Substitutions in a minibinder against chalcone synthase

The target is chalcone synthase from Actinomycetes: MVEQYLGNDVTTFLASHGLSTTDVGAWVTHPGGPKIINAITETLDLSPQALELTWRSLGEIGNLSSASVLHVLRDTIAKPPPSGSPGLMIAMGPGFCSELVLLRWH

The starting design is a 76-residue minibinder: SIEGRKERRLQELMVEIAADKAKLRALKRASKAAGNKDEDLKKQIRETQAIIEKKIEEAMETAGGRLTVLEVQVNV

Predicted starting complex, target first:
């Protein structure tokens, strides 16, 4: 299910800003669980390292609902991508809803 | 403590952002049901998106980040 709608949603959203997934310097993805994180990685064709901070958050504190993405964000802020890089926050809401936030790092 | 107050503010912002996202989902569903022709619903959608953007930027600043939110999109 995630792989059926999320890939199109993300690709379309980034393209509306002239971006592709390879342009994204930081992925701030909700740590929903191994199955979901793997599905996101596969559907977006991400490198093994792209969701490393999401995997770390899942392993250290688990899935704490909406609070969990904050920990991924804090870790990203501690070691940010190069200045000017785009970032993408990804969460899924009820009813197969994607929640996307496009960021620009200074 | 200063760090304790920052943590409480971050938690408050995340709760508010979640509530605003729920409102945005409801507005977008209502707009879709109206064929996306209701200009008042479109205005409320834009206003709610702006509120979410501002709160996410505040949360990131509180957490020590240097970034701008370019767009919030909720796909229903």
């Amino acid at each position: 299910m995630v792989e059926q709608y999320l890939g199109n949603d993300v690709t379309t959203f980034l393209a509306s800003h002239g971006l592709s997934t390879t342009d994204v310097g930081a992925w701030v993805t909700h740590p929903g669980g191994p199955k979901i994180i793997n599905a996101i990685t596969e559907t977006l064709d991400l490198s093994p390292q792209a969701l490393e901070l999401t995997w770390r958050s899942l392993g250290e504190i688990g899935n704490l609902s909406s609070a969990s993405v904050l920990h991924v964000l804090r870790d990203t802020i501690a070691k940010p991508p190069p200045s000017g890089s785009p970032g993408l926050m990804i969460a899924m809401g009820p009813g197969f809803c994607s929640e996307l936030v496009l960021l620009r790092w200074h | 403590s200063i760090e304790g107050r920052k943590e409480r503010r971050l938690q408050e912002l995340m709760v508010e952002i979640a509530a605003d996202k729920a409102k945005l989902r409801a507005l977008k569903r209502a707009s879709k049901a109206a064929g996306n022709k209701d200009e008042d619903l479109k205005k409320q959608i834009r206003e709610t998106q702006a509120i979410i953007e501002k709160k996410i930027e505040e949360a990131m600043e509180t957490a020590g980040g240097r970034l701008t939110v370019l767009e919030v999109q909720v796909n229903v």

All structures and changes in binding described here are computed predictions, not laboratory measurements.

1. The variant R25M/R66L/L70A/E71M has far lower predicted affinity than the starting design. It gives up the binder's R25 salt bridge to target E99 and its E71 hydrogen bond to target H17, and shortens the leucine lying against target L102 and R104. The variant cannot be placed reliably on the target, and no single substitution can be blamed. The starting sequence remains the working design.

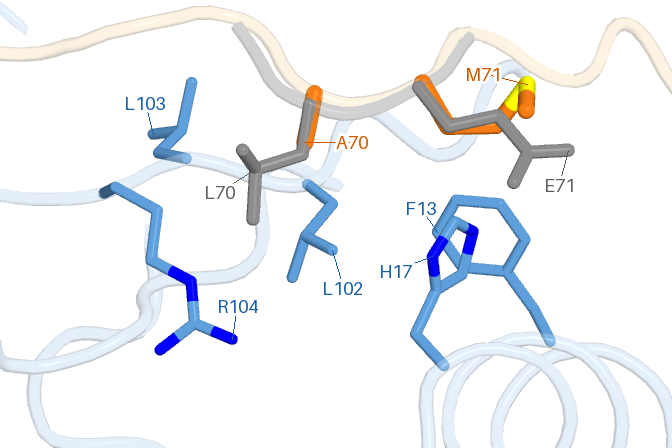
E71M and L70A near target F13, H17 and L102 to R104, with old side chains gray, new ones orange and target residues blue. Dashes in these pictures mark polar contacts in a single prediction; the text goes by what most predictions agree on, which may be fewer bonds.

2. With R25I/A63Y/L67D/N75H, predicted affinity is again much lower, and the variant is dropped. Its binding position is uncertain, so only the old contacts offer clues. Isoleucine cannot form the salt bridge to target E99, aspartate puts a charge where leucine meets target W105, and histidine replaces an asparagine hydrogen-bonded to target S98. Any of these could contribute.

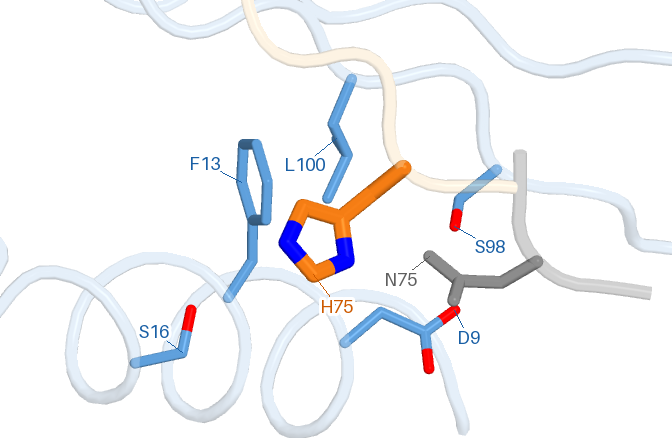
N75H, overlaid on the working design's pose, near target D9, S98 and L100.

3. E7R/G64D/L67G/Q73I lowers predicted affinity sharply and is set aside. No dependable model of the complex emerges. Binder E7 normally pairs with target R74, so arginine here may turn attraction into repulsion. Glycine at binder position 67 removes the side chain resting on target W105 and may also loosen the strand, but these effects cannot be separated.

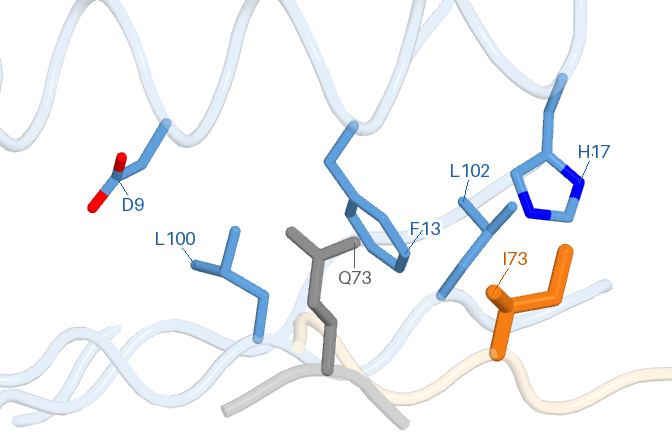
Q73I, overlaid on the working design's pose, near target F13, L100 and L102.

4. D38S leaves predicted affinity essentially unchanged. The position lies in a binder loop, where neither aspartate nor serine makes lasting contact with the target, which probably explains why removing the charge matters so little. The working design keeps D38.

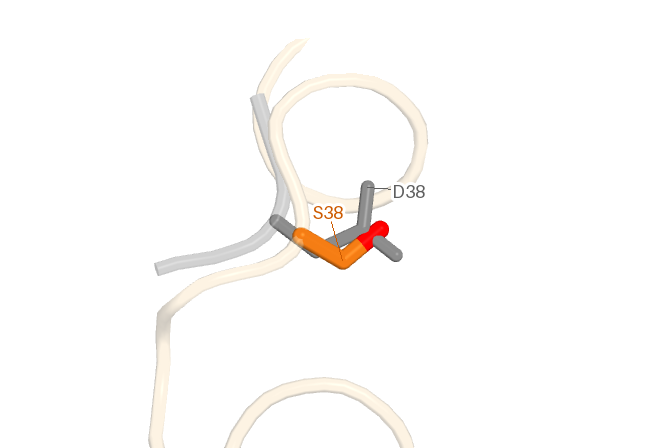
D38S, with no target residue near enough to be shown.

5. For E71R, predicted affinity is far lower, so glutamate stays. Arginine at this strand position preserves the backbone hydrogen bond to target L102 and lies against target F13 and H17, but loses the hydrogen bond to H17. Farther away, binder R25 loses its contacts with target E99 and P94, and binder R29 releases the P94 backbone. The longer, oppositely charged side chain may alter how the whole binder sits.

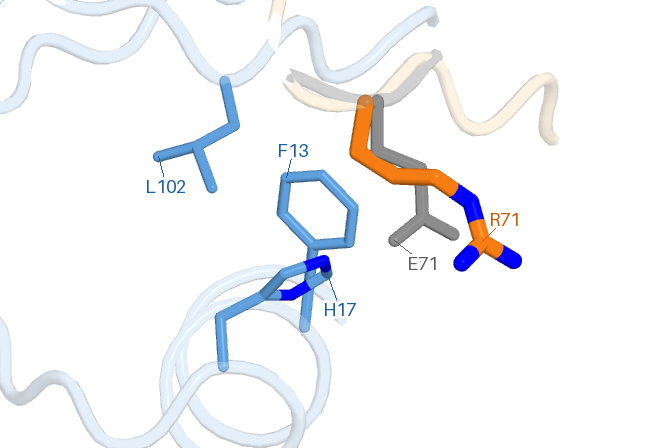
E71R beside target F13, H17 and L102.

6. T68S gives much lower predicted affinity and is not kept. Serine retains the backbone pairing with target R104 but lacks threonine's hydrogen bond to target H106. The binder's first helix also loses the R25 salt bridge to target E99 and its contacts with target P94. Threonine generally favors strands more than serine does, but the local change alone does not clearly explain so large a drop.

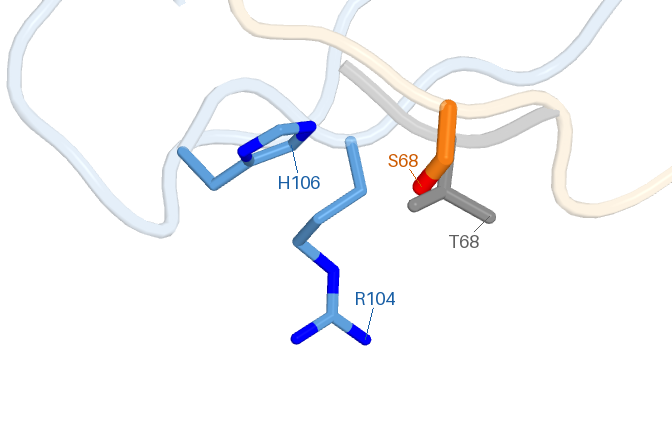
T68S beside target R104 and H106.

7. Predicted affinity is lower with V72M, and valine is retained. Both residues rest against target V101, so the contacts do not explain the difference. One possibility is that compact, beta-branched valine supports the binder's strand better than flexible methionine.

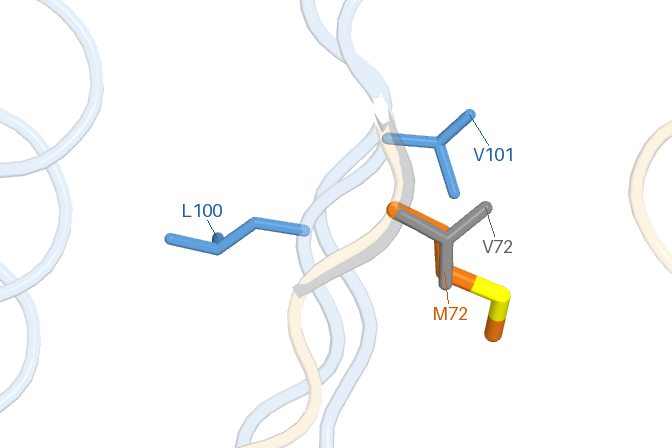
V72M beside target L100 and V101.

8. M60I yields higher predicted affinity and enters the working design. Methionine in the binder's second helix sits against target L73 and L103, whereas isoleucine only grazes these residues and target I77. New packing appears elsewhere, between binder L67 and target I77 and between binder K21 and target E99. The shorter hydrophobic side chain may let its neighbors settle closer, so a substitution is worth judging across the whole interface.

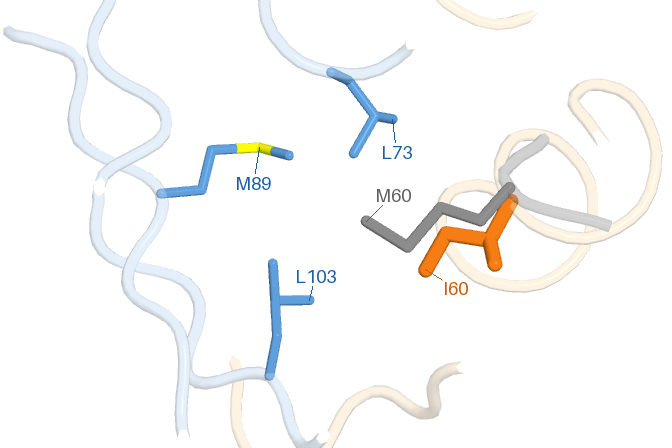
M60I near target L73, M89 and L103.

9. K21D/R29G/R66P/V74E has far lower predicted affinity than the new working design and is discarded. Binder position 21 exchanges its salt bridge to target E99 for contacts with target S65, S66 and P94. Binder R25 also loses E99, while the new E74 brings a negative charge close to it, and G29 cannot replace arginine's hydrogen bond to the target's P94 backbone. Poorer charge matching around E99 is a plausible cause, though no substitution is isolated.

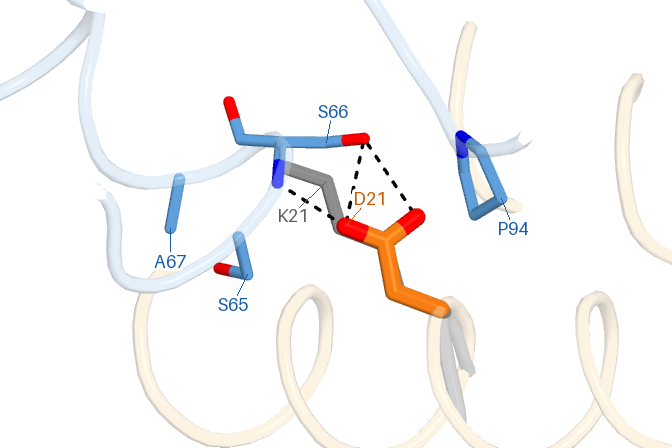
K21D near target S65, S66, A67 and P94, with the earlier binder overlaid on the new pose.

10. L70Y makes no appreciable difference to predicted affinity. Like leucine, tyrosine on the binder's strand lies against target L102 and R104 and keeps the backbone bond to L102, although neighboring binder V69 loses contact with target V101. The site seems to have room for a ring without rewarding it, and leucine stays.

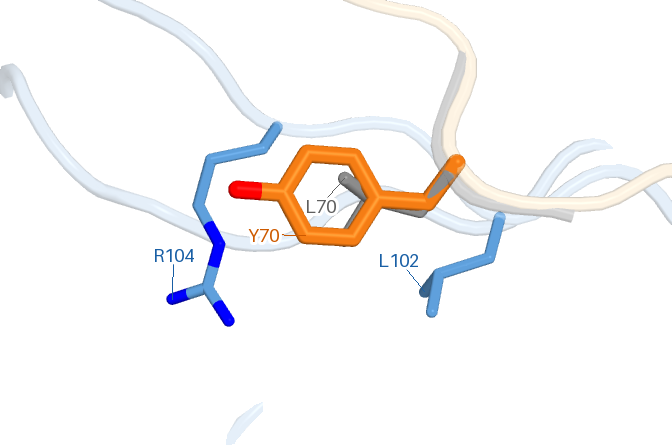
L70Y beside target L102 and R104.

11. With T68E, predicted affinity holds about level, and threonine is kept. In the current working design, binder T68 already lacks its hydrogen bond to target H106, and glutamate preserves the backbone pairing with target R104. Despite the result for T68S, then, neither a hydroxyl nor a beta-branched side chain appears essential here, at least alongside binder I60.

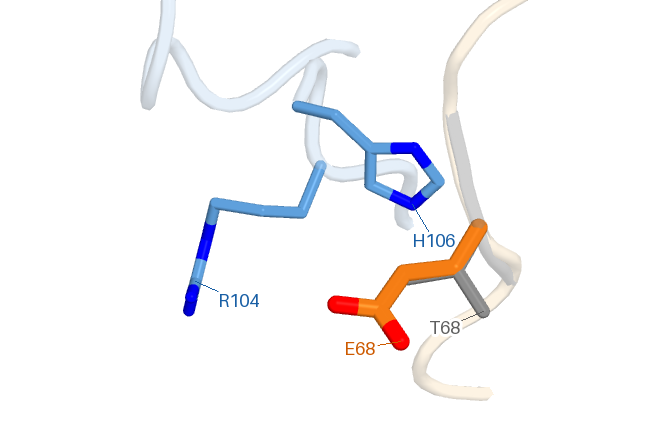
T68E beside target R104 and H106.

12. K21L/R66K/T68S/Q73I roughly matches the working design in predicted affinity and is not adopted. Binder L21 touches target E99 without a salt bridge, binder K66 keeps the backbone bond to target H106, and binder I73 adds packing against target L100. This time the binder's S68 does hydrogen-bond to H106. Gains may offset losses, or the earlier cost of T68S may depend on the surrounding sequence.

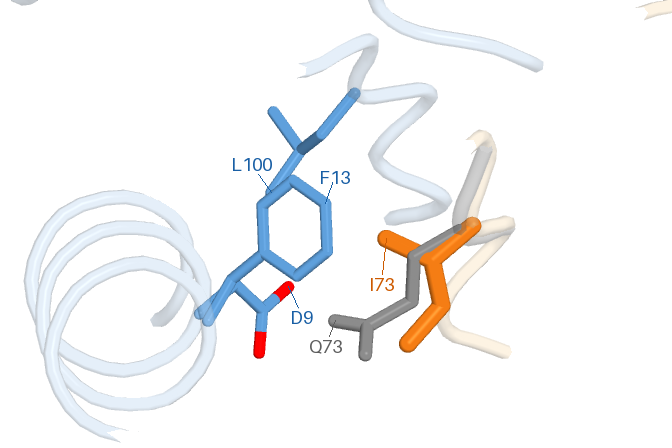
Q73I near target D9, F13 and L100.

13. N75W sends predicted affinity far lower, so asparagine remains. Near the end of the binder's strand, tryptophan spreads over target D9 and C97 through L100 and keeps the backbone pairing with target S98, but loses asparagine's additional hydrogen bond to that serine. Binder R25 also parts from target C97 and E99. The bulky ring probably disturbs the first helix's hold on this patch, at a cost the added packing does not repay.

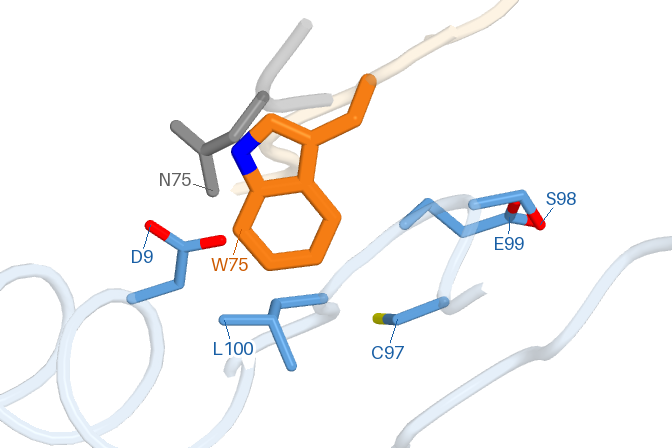
N75W among target D9, C97, S98, E99 and L100.

14. Predicted affinity is about the same for G4A/K21M/A34L/I51T, which is not carried forward. Binder positions 4, 34 and 51 have no persistent target contact before or after. Methionine at 21 stays against target E99 without pairing charges, and binder R25 loses its packing with target P94. Together with variant 12, this suggests that the K21 salt bridge is dispensable.

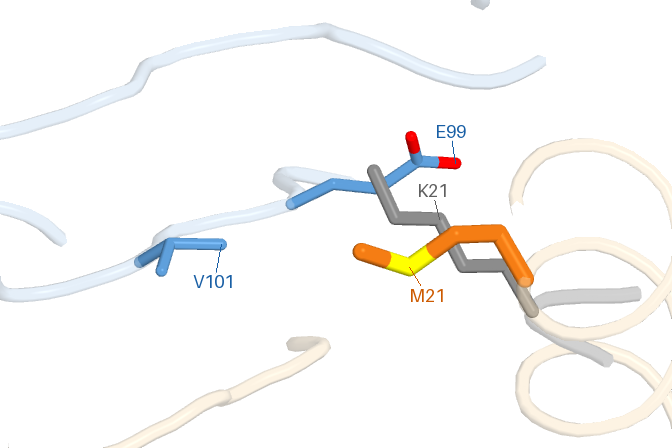
K21M near target E99 and V101.

15. L10M/R66Y/V69A/N75T is far lower in predicted affinity and is rejected. Its placement is too uncertain for new contacts to be read. In the working design, binder L10 meets target L70, binder V69 meets target V101, and binder N75 hydrogen-bonds to target S98. Disturbing the helix and strand together may be too much, but the individual costs are unknown.

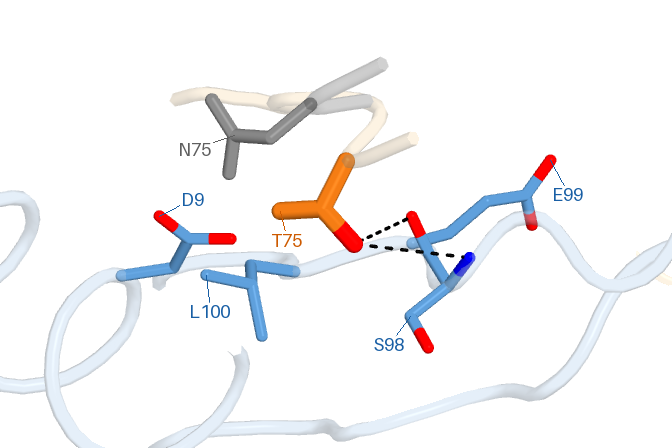
N75T near target D9, S98, E99 and L100.

16. On its own, R66K leaves predicted affinity about where it is. Lysine in this binder loop reproduces both arginine's backbone hydrogen bond and its packing with target H106, so either long, positive side chain appears to serve. The working design retains arginine.

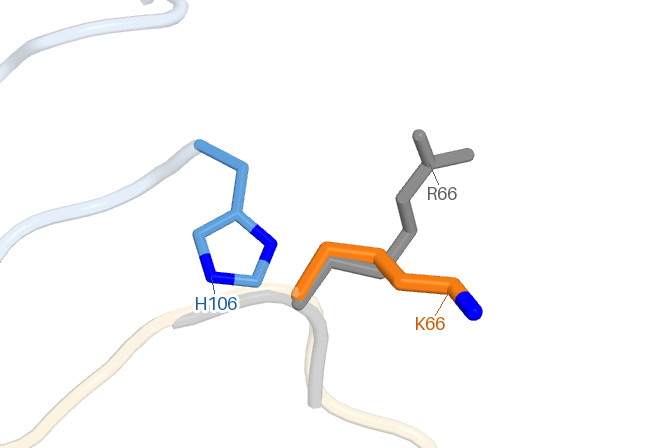
R66K beside target H106.

17. Predicted affinity is higher with M14E, which joins the working design. Methionine in the binder's first helix lies against target L70, while glutamate lies against target S68, and binder A59 now contacts target L70. A polar side chain may suit the surroundings of that serine better, though no new hydrogen bond or salt bridge appears to explain the gain.

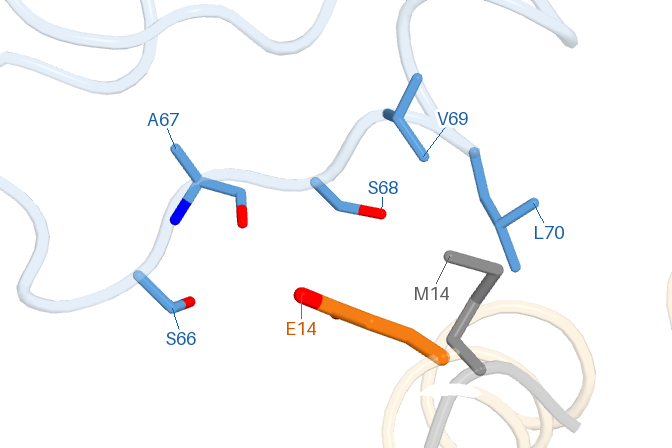
M14E near target S66, A67, S68, V69 and L70.

18. E14T/A63V/G65M/V69L brings much lower predicted affinity and is abandoned. The model offers no trustworthy bound arrangement. Besides removing the newly adopted glutamate, the variant enlarges binder residues facing target R74 and V101 and replaces a loop glycine near target I77. Crowding or a strained loop could contribute, but neither is established.

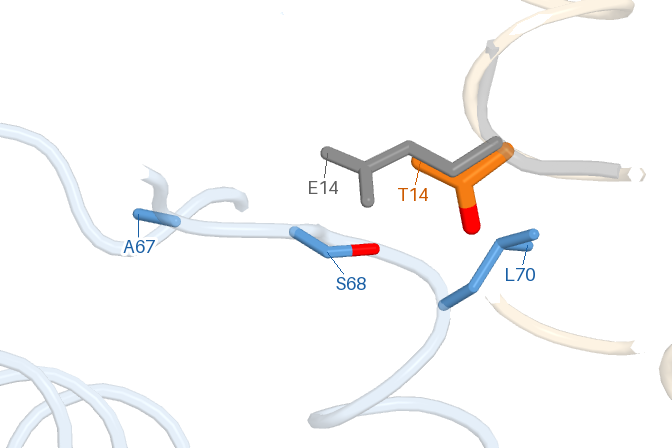
E14T, overlaid on the working design's pose, near target A67, S68 and L70.

19. K42L/E53A/A59Y/A63S has higher predicted affinity and becomes the working design. In the binder's second helix, Y59 spans target L70 and R74, while S63 only brushes target R74 and I77; positions 42 and 53 make no sustained contact. Binder E14 moves from target S68 to A67 and hydrogen-bonds to target H71, a bond that binder E7 loses, and binder L10 leaves target R74. The tyrosine's broader coverage is a plausible contributor, but the credit belongs to the substitutions as a group.

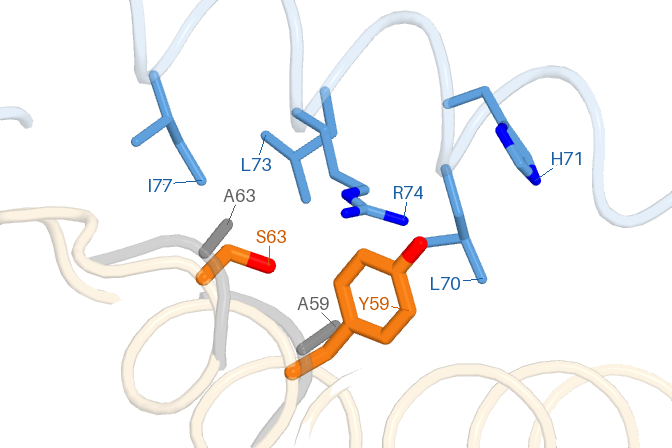
A59Y and A63S near target L70, H71, L73, R74 and I77.

The best design overall carries M14E/K42L/E53A/A59Y/M60I/A63S. Its interface is modelled with confidence, and its predicted affinity is far higher than that of the start. Its sequence is: SIEGRKERRLQELEVEIAADKAKLRALKRASKAAGNKDEDLLKQIRETQAIIAKKIEEYIETSGGRLTVLEVQVNV

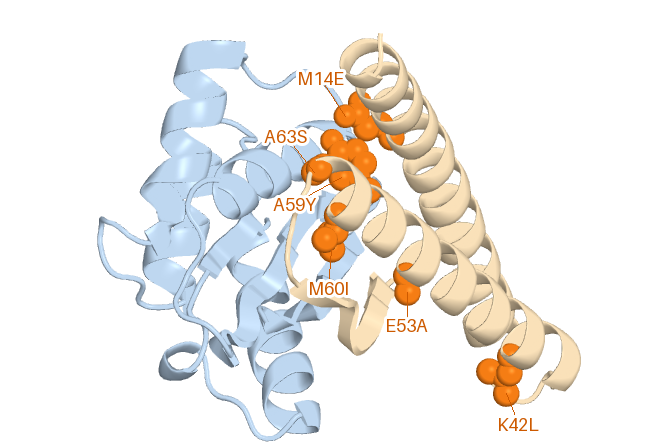
The final complex, with the target pale blue, the binder pale orange and side chains that differ from the start as orange spheres.

The predictions favor a binder whose residues 66 to 75 pair, backbone to backbone, with the target's stretch from S98 to H106. Along it, they favor hydrophobic L67 against target I77, L103 and W105, and valines at 69 and 72 against target V101. They also favor hydrogen-bonding side chains at 71 and 75, glutamate for target H17 and asparagine for target S98. Arginine at 71 and tryptophan at 75 each carry a large predicted cost, and methionine at 72 a smaller one. Binder position 66 tolerates lysine and 70 tolerates tyrosine, while the response at 68 seems to depend on context.

On the binder's first helix, the favored design keeps R25 paired with target E99, R29 bonded to the target's P94 backbone and E7 paired with target R74. Every variant that replaces R25 or is modelled without its salt bridge has far lower predicted affinity, although none changes R25 alone. Binder K21 appears more replaceable, but acidic residues near target E99 are best avoided.

The predicted gains come with changes facing the target's helix from A67 to I77. Here the predictions favor glutamate at binder position 14, isoleucine over methionine at 60 and, as part of a combined change, tyrosine at 59 with serine at 63. Throughout, they favor side chains that fit without disturbing the strand pairing or the binder's R25 salt bridge.